# Editing a nanobody against a DUF3848 domain protein

A tyrosine on one of the target's helices anchors this binding site, among aromatic and acidic residues spread over helices and strands. The target is a DUF3848 domain-containing protein from Holdemanella, and the binder is a nanobody. All structures and binding outcomes here come from prediction, not experiment.

Target sequence: MKKKSKYRIRKNELRKFEKENKLTKKEKERLHMWVDAGHSAYDLQWLYQLREEEEFDELLSGLTDAQVNYVYSYCMNWDPIMEEPFFDYNRLDELDLDNLPTFEEEVDKEEEEPEIDLPF

Starting nanobody: QVQLVESGGGLVQAGGSLRLSCTASGRLFDRESLAWFRQAPGKEREFLATVVWSVGFTYYMDSVKGRFTISRDKGKNTVYLQMDSLKPEDTAVYYCTARYVFSPEPRYWGQGTQVTVSS

Modelled complex:
């Protein structure tokens, strides 16, 4: 081992992450499967995203199509390195999903229609 | 392993239309973000539009907004790029790409399809 291995750093970070976040058995199994498949040194970030997929699907299931579009419009951010949009979970944390606009109820306020369903 | 297959490119006169198609060989899309990029000779590859497979959310670059429409057909496991009001500057190789919405990897690229717009 002529230099510090990514495996060693990742392994220590993985164990700490599992303990501090009290991962469920299912979560540990998914994480181990991805690490065993050789995913990148930032697999912990991937695990955060993976862990939220099931909860995110449930959150979306209670929203209208217009509200889902609003969430994605707000959360889509620009990656200046890859030069493409990506879904930014930090922006998702800013939203109050229980108080999203109800676009169908804005008939009485047509002059004040929400702008911009199409983000940049 | 996913293989993306593009089709629908060709030669068209300015002001014309083309529809590009992209599908995955041997696998259904599920949680992917599907996107179209293009690369003209001597230029860097540029992002054009994306659709999130599960929910249908779309995002467009200003340069194509209003002229190009990205869509998906879940029954055919296909993503489309409808290109209207084509201009000579739209001439490029067009690429379909896929990546998981919630992970930067894996990312898959098609081989590209040539679109040529004559004046």
């Amino acid at each position: 081992m002529k230099k510090k291995s990514k495996y060693r750093i990742r392994k220590n970070e993985l164990r700490k992450f599992e303990k501090e976040n009290k991962l469920t058995k299912k979560e540990k199994e998914r994480l181990h499967m991805w690490v065993d498949a050789g995913h990148s040194a930032y697999d912990l970030q991937w695990l955060y995203q993976l862990r939220e997929e099931e909860e995110f699907d449930e959150l979306l299931s209670g929203l209208t199509d217009a509200q889902v579009n609003y969430v994605y419009s707000y959360c889509m951010n620009w990656d200046p390195i890859m030069e493409e949009p990506f879904f930014d979970y930090n922006r998702l944390d800013e939203l109050d999903l229980d108080n999203l606009p109800t676009f169908e109820e804005e008939v009485d306020k047509e002059e004040e229609e929400p702008e911009i369903d199409l983000p940049f | 392993q996913v293989q993306l297959v593009e089709s629908g490119g060709g030669l068209v006169q300015a002001g014309g239309s083309l529809r590009l198609s992209c599908t995955a060989s041997g696998r259904l899309f599920d949680r992917e973000s599907l996107a179209w990029f293009r690369q003209a000779p001597g230029k860097e590859r540029e992002f054009l539009a994306t659709v999130v497979w599960s929910v249908g959310f779309t995002y467009y670059m200003d340069s194509v907004k209003g002229r190009f429409t990205i869509s998906r057909d879940k029954g055919k496991n296909t993503v489309y790029l409808q290109m209207d009001s084509l201009k000579p500057e739209d001439t490029a190789v067009y690429y379909c790409t896929a990546r998981y919405v919630f992970s930067p990897e894996p990312r898959y690229w098609g081989q590209g399809t040539q679109v040529t717009v004559s004046s």

Numbering runs sequentially along each chain and follows no antibody scheme. Edited residues belong to the binder, and the residues they touch belong to the target. Each design is made from and compared with the working design, the best so far, which changes only where stated.

Design 1. R107M replaces a CDR3 arginine that forms a salt bridge with the target's Glu84. With this edit, predicted affinity falls. Methionine finds no lasting partner, and the lost charge pair probably accounts for the decline.

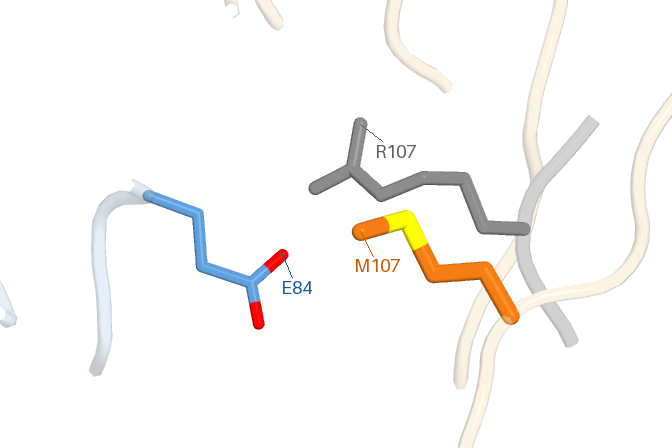
R107M beside the target's Glu84, with the old side chain gray, the new one orange and target residues blue. Only one of the repeated predictions is pictured each time, with dashes for its possible hydrogen bonds; the text counts only contacts that most of the models share.

Design 2. V52F/F57I/R107Y alters CDR2 and CDR3. Val52 rests against Tyr72, Phe57 covers Asn69, Tyr72, Ser73 and Met76, and Arg107 pairs with Glu84. Should the binder carry these edits, its predicted affinity will fall sharply. The complex cannot be modelled reliably, so the new contacts are unknown. Crowding at 52, a lost ring and a lost charge are all possible causes.

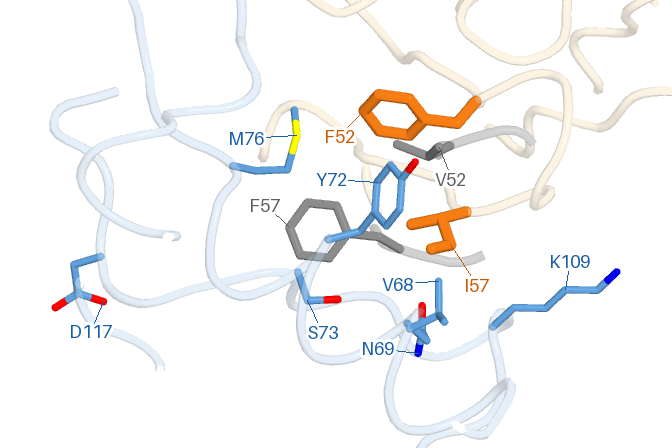
F57I and V52F near the target's Asn69, Tyr72, Ser73 and Met76.

Design 3. Consider R31N/S33L/S103H. In CDR1, Arg31 forms salt bridges with Glu53 and Asp57, while Ser33 has no regular partner; in CDR3, Ser103 grazes Trp46 and Gln49. Predicted affinity is neither appreciably raised nor lowered. In a shifted pose, Asn31 hydrogen bonds to Asp57 and Tyr72, Leu33 brushes Met76, and His103 meets Gln49 and hydrogen bonds to Glu53. The new interactions may simply offset the lost salt bridges.

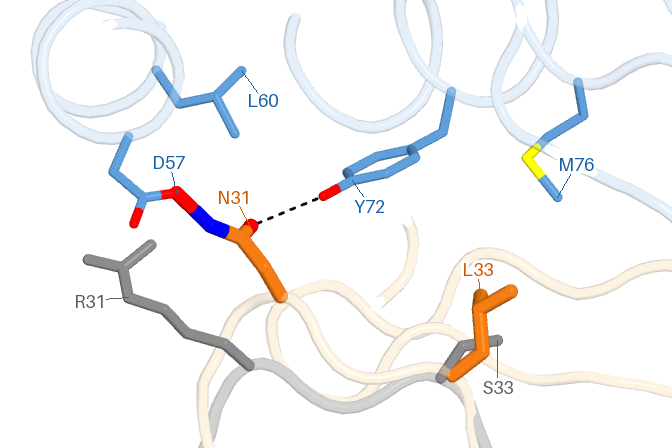
R31N and S33L near the target's Asp57, Tyr72 and Met76, with the old binder overlaid on the new pose.

Design 4. R31Y/F57A/R99F removes the arginine paired with Glu53 and Asp57, the ring over Tyr72 and Met76, and a CDR3 arginine skimming Glu84, Pro85 and Phe86. This variant is predicted to bind far less avidly than the working design. No dependable pose emerges. Losing positive charge beside an acidic surface may matter, as may stripping position 57 to a methyl group.

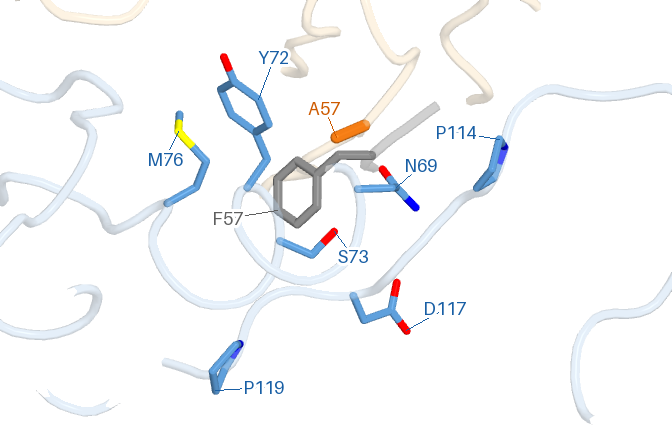
F57A near the target's Asn69, Tyr72, Ser73 and Met76.

Design 5. S33L alone replaces the serine that has no regular partner. With this edit, predicted affinity rises, and the variant becomes the working design. Leu33 makes no lasting contact either, but the binder resettles and its Val101 meets the target's Phe87. The benefit is probably indirect, perhaps through the way leucine supports neighboring loops.

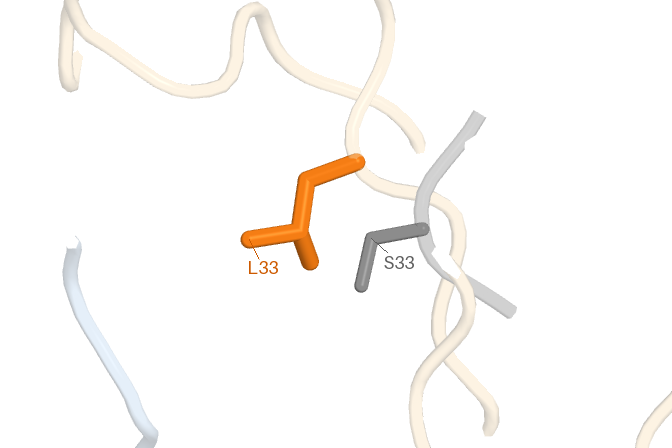
S33L, with no target residue close enough to be drawn.

Design 6. V55I/F102Y enlarges CDR2's Val55, which touches Val68 and Tyr72, and CDR3's Phe102, which lies among Glu53, Phe56, Phe87 and Tyr89. Should the binder carry both, its predicted affinity will drop steeply. Both positions keep their partners, and Tyr102 even adds hydrogen bonds to Asp57 and Tyr72. The contacts do not explain the loss, and neither edit can be singled out.

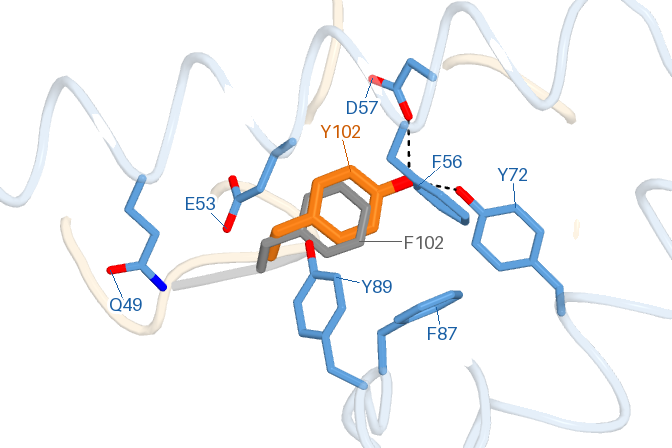
F102Y among the target's Glu53, Phe56, Asp57, Tyr72, Phe87 and Tyr89.

Design 7. Consider L28I, at a CDR1 position with no persistent target contact. Predicted affinity is lowered. Ile28 also stays clear of the target, while the binder's Phe29 gains Arg30 and Met33 and its Arg31 gains Phe56. These gains leave the decline unexplained, though isoleucine's branch near the backbone might strain the loop.

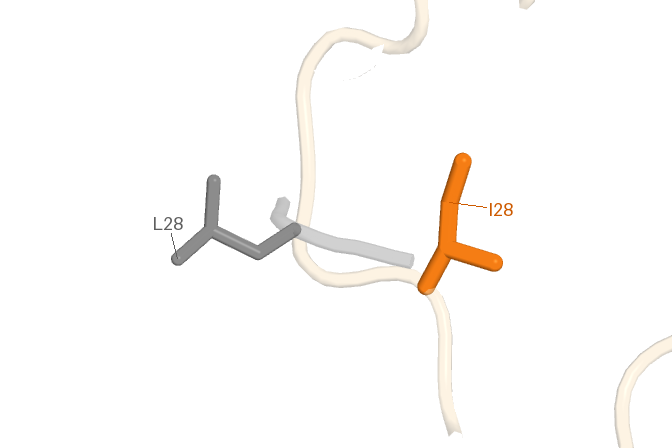
L28I, with the old binder overlaid on the new pose and no target residue near enough to draw.

Design 8. Y100H/F102L shrinks two CDR3 side chains: Tyr100 leans on Arg30, and Phe102 sits among Glu53, Phe56, Phe87 and Tyr89. This variant is predicted to bind more avidly, and it becomes the working design. His100 now lies against Glu53 and Phe56 and hydrogen bonds to Asp57, while Leu102 touches Glu52, Phe56, Phe87 and Tyr89. As the binder moves, its Arg31 loses Asp57, its Val55 gains Asp65 and Asn69, and its Tyr59 reaches Trp78. Together, the smaller residues may let it seat more closely.

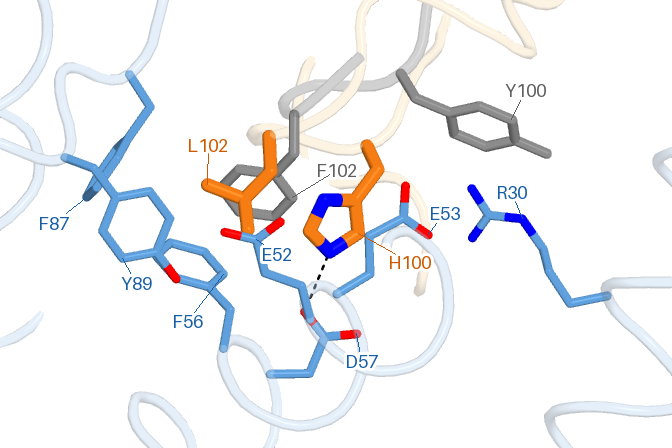
F102L and Y100H near the target's Glu53, Phe56, Asp57, Phe87 and Tyr89.

Design 9. L33F/F57V/V101M changes Leu33, which just reaches Met76; Phe57, which covers Tyr72, Ser73 and Met76; and Val101, which contacts Phe56, Tyr72 and Phe87. With these edits, predicted affinity falls markedly. Phe33 presses against Met76 and Met101 keeps valine's partners, but Val57 retains only Tyr72. The binder also shifts, its Val55 leaving Asp65 and Asn69. Reduced coverage by CDR2 is a plausible cause, although no edit is isolated.

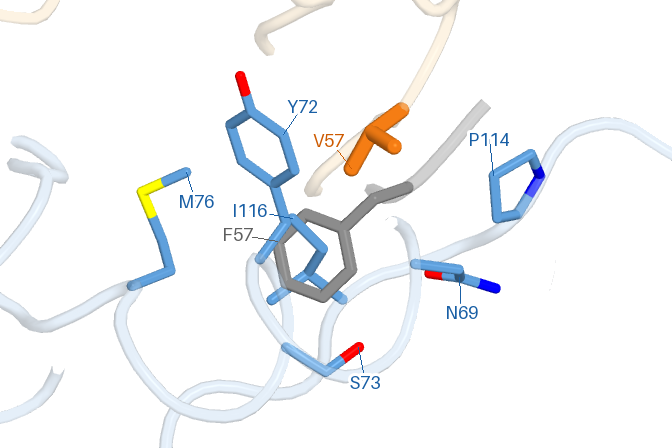
F57V near the target's Tyr72, Ser73 and Met76.

Design 10. F57Y/P106L adds a hydroxyl to the ring over Tyr72, Ser73 and Met76, and replaces a CDR3 proline resting on Trp34. Should the binder carry this pair, its predicted affinity will fall. Tyr57 keeps those partners, whereas Leu106 meets Gln45 instead of Trp34. The binder's Arg31 regains Asp57, but its Val55 loses Asp65 and Asn69 and its Tyr59 loses Trp78. The altered seating may be responsible.

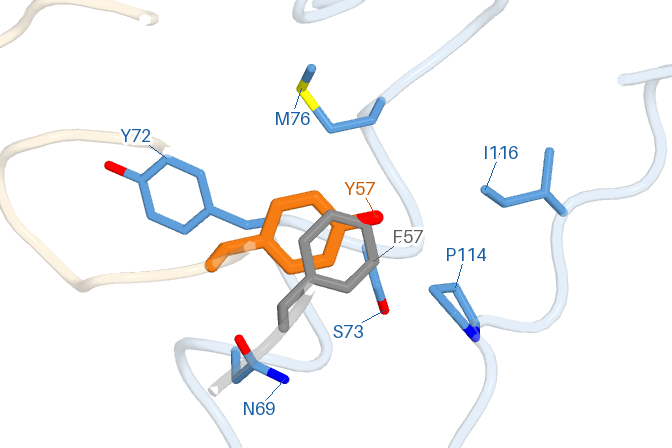
F57Y near the target's Tyr72, Ser73 and Met76.

Design 11. Consider V101F, at the valine nestled against Phe56, Tyr72 and Phe87. Predicted affinity is greatly lowered. Phe101 keeps only Phe87, and the displaced binder loses the contacts of its Val55 with Asp65, Val68 and Asn69. The ring is probably too large for this aromatic recess.

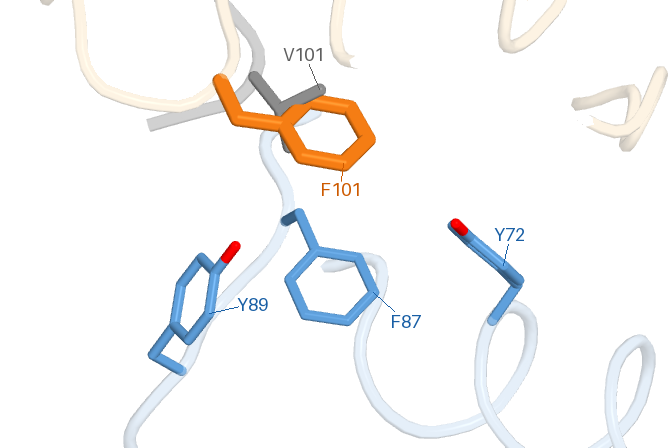
V101F near the target's Tyr72, Phe87 and Tyr89, with the old binder overlaid on the new pose.

Design 12. R31N/F57Y/P104R changes Arg31 and CDR3's Pro104, both currently without regular partners, along with the ring over Tyr72, Ser73 and Met76. This variant is predicted to bind more avidly, and all three edits enter the working design. In an adjusted pose, Asn31 touches Phe56 and hydrogen bonds to Asp57 and Tyr72, Tyr57 adds Glu111, and Arg104 forms salt bridges with Asp79 and Glu84. Giving idle positions complementary polar partners probably helps, but the credit cannot be divided.

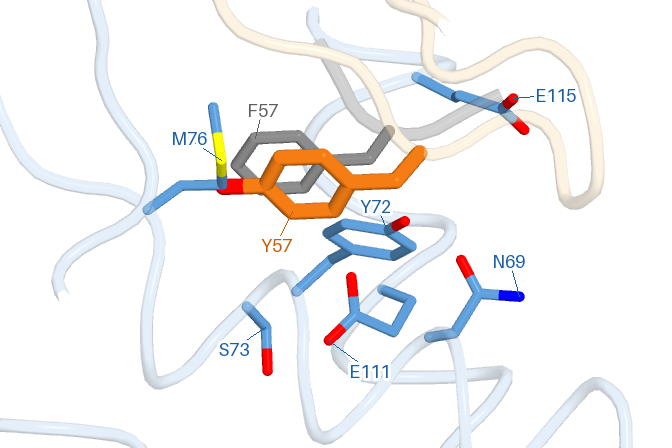
F57Y near the target's Tyr72, Ser73, Met76 and Glu111.

Design 13. Y57W enlarges the ring touching Tyr72, Ser73, Met76 and Glu111. With this edit, predicted affinity holds about steady, and tyrosine stays. Trp57 covers the same main patch, giving up Glu111 but hydrogen bonding to Ser73. Either aromatic face apparently serves.

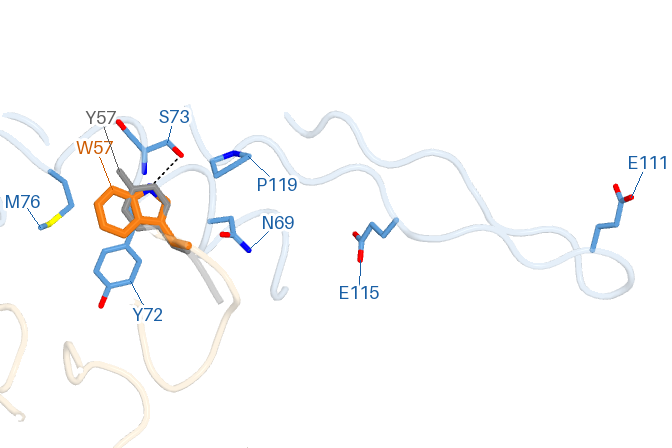
Y57W near the target's Tyr72, Ser73, Met76 and Glu111.

Design 14. L33W/V55I enlarges Leu33, at the edge of Met76, and Val55, which contacts Asp65, Val68, Asn69 and Tyr72 and makes a backbone hydrogen bond to Asn69. Should the binder carry both, its predicted affinity will decline. Trp33 reaches Met76, Pro85 and Phe86, but Ile55 loses Asp65 and the hydrogen bond. V55I also appears in design 6, which suggests a tight fit here without proving it.

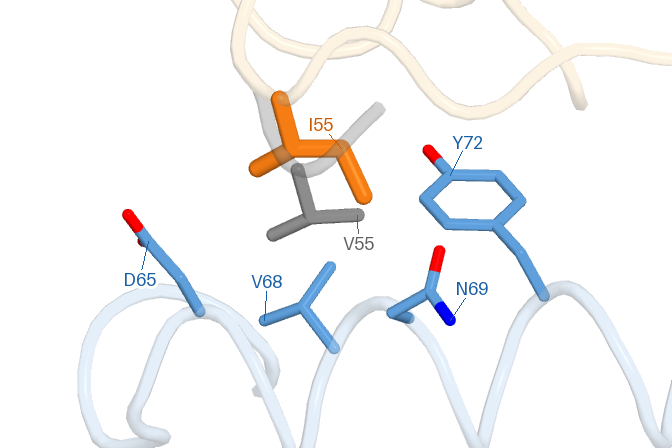
V55I beside the target's Asp65, Val68, Asn69 and Tyr72.

Design 15. Consider R27K, at a CDR1 arginine with no lasting partner. Predicted affinity is essentially unchanged, so arginine stays. Lys27 grazes Met33, and the binder moves, losing hydrogen bonds from its Ser103 to Gln49 and Glu53. Keeping the charge at a peripheral position seems to cost little.

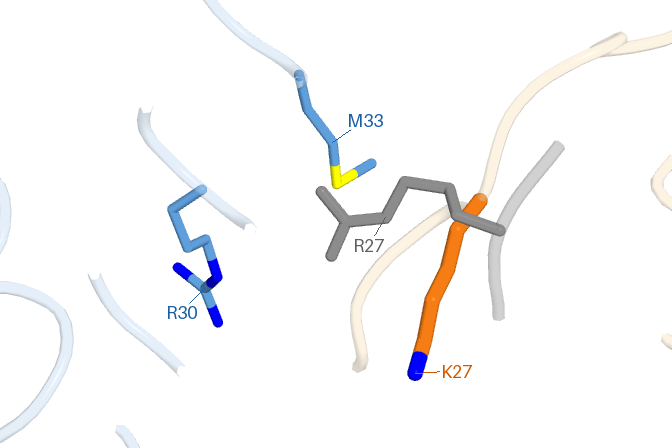
R27K near the target's Arg30 and Met33.

Design 16. S54N/P106A changes a CDR2 serine with no regular contact and the proline against Trp34. This variant is predicted to bind much less avidly than the working design. Neither new residue engages the target, and in the altered pose the binder's Val55 loses Asp65 and its Ser103 loses Gln49 and Glu53. Alanine may be too small to reach Trp34, though Asn54 could also disturb its loop.

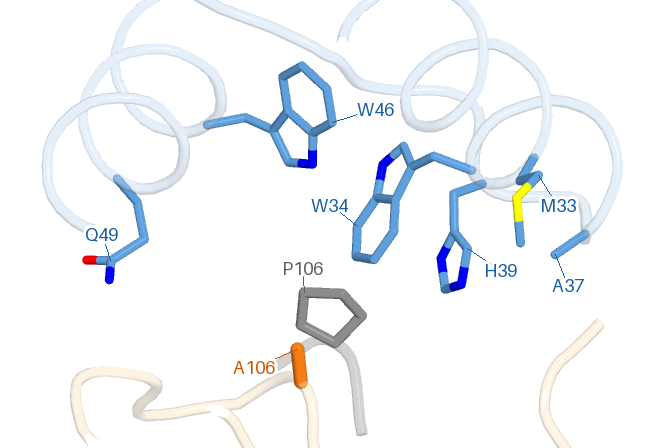
P106A near the target's Met33, Trp34 and Ala37.

Design 17. H100K replaces the histidine that lies against Glu53 and Phe56 and hydrogen bonds to Asp57. With this edit, predicted affinity falls sharply. Lys100 forms a salt bridge with Glu53, but loses Phe56 and Asp57 and approaches the like-charged Arg30. Hydrogen bonds from the binder's Asn31, Arg99 and Ser103 also break as it moves. Repulsion and the loss of a compact ring probably outweigh the new charge pair.

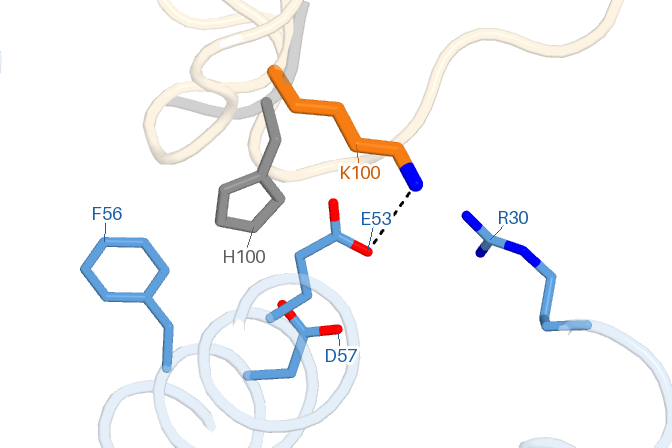
H100K among the target's Arg30, Glu53, Phe56 and Asp57.

Design 18. P106L alone replaces the proline resting on Trp34. Should the binder carry it, its predicted affinity will rise, and this variant becomes the working design. With the pose readjusted, Leu106 spans Arg30, Met33 and Trp34, probably burying more nonpolar surface. The same leucine meets Gln45 in design 10, so its value appears to depend on the rest of the binder.

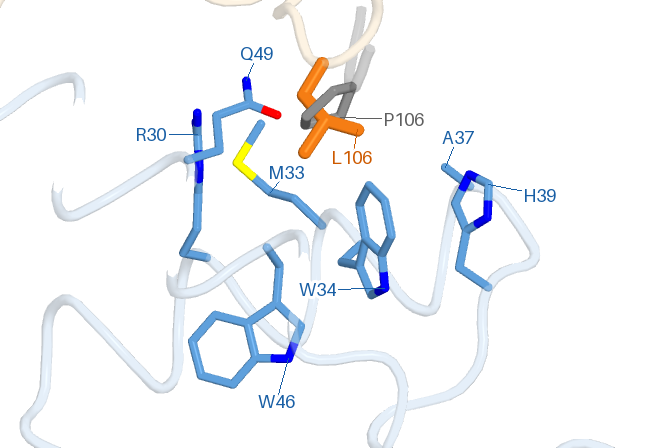
P106L near the target's Arg30, Met33 and Trp34.

Design 18 is the best overall, carrying R31N/S33L/F57Y/Y100H/F102L/P104R/P106L. Its interface is modelled with confidence, and it is predicted to bind far better than the starting nanobody.

Final nanobody: QVQLVESGGGLVQAGGSLRLSCTASGRLFDNELLAWFRQAPGKEREFLATVVWSVGYTYYMDSVKGRFTISRDKGKNTVYLQMDSLKPEDTAVYYCTARHVLSRELRYWGQGTQVTVSS

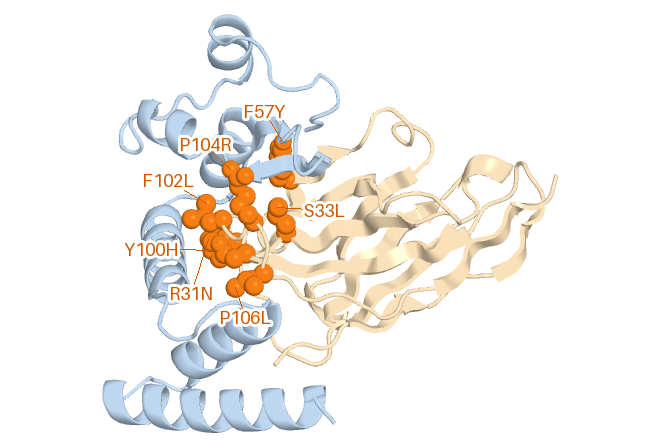
The final complex, with the target pale blue, the binder pale orange and side chains that differ from the start as orange spheres.

For this target, the predictions favor compact CDR3 side chains in the aromatic center: valine at 101 against Phe56, Tyr72 and Phe87, leucine at 102 reaching Tyr89, and histidine at 100 bonding to Asp57. Around them, they favor asparagine at 31 for Asp57 and Tyr72, arginines at 104 and 107 for Asp79 and Glu84, leucine at 33 beside Met76, and leucine at 106 where it can reach Met33 and Trp34. Several of these choices are supported only in combination.

In CDR2, the favored arrangement keeps valines at 52 and 55 and an aromatic ring at 57 over Tyr72, Ser73 and Met76. The binder's Phe47, Tyr59 and Met61, never edited, cover the target's Trp78. The predictions discourage a bulky ring at 101, lysine at 100 beside the target's Arg30, loss of charge at 107 and isoleucine at 28. Less directly, they also weigh against small or aliphatic side chains at 57 and extra bulk at 55.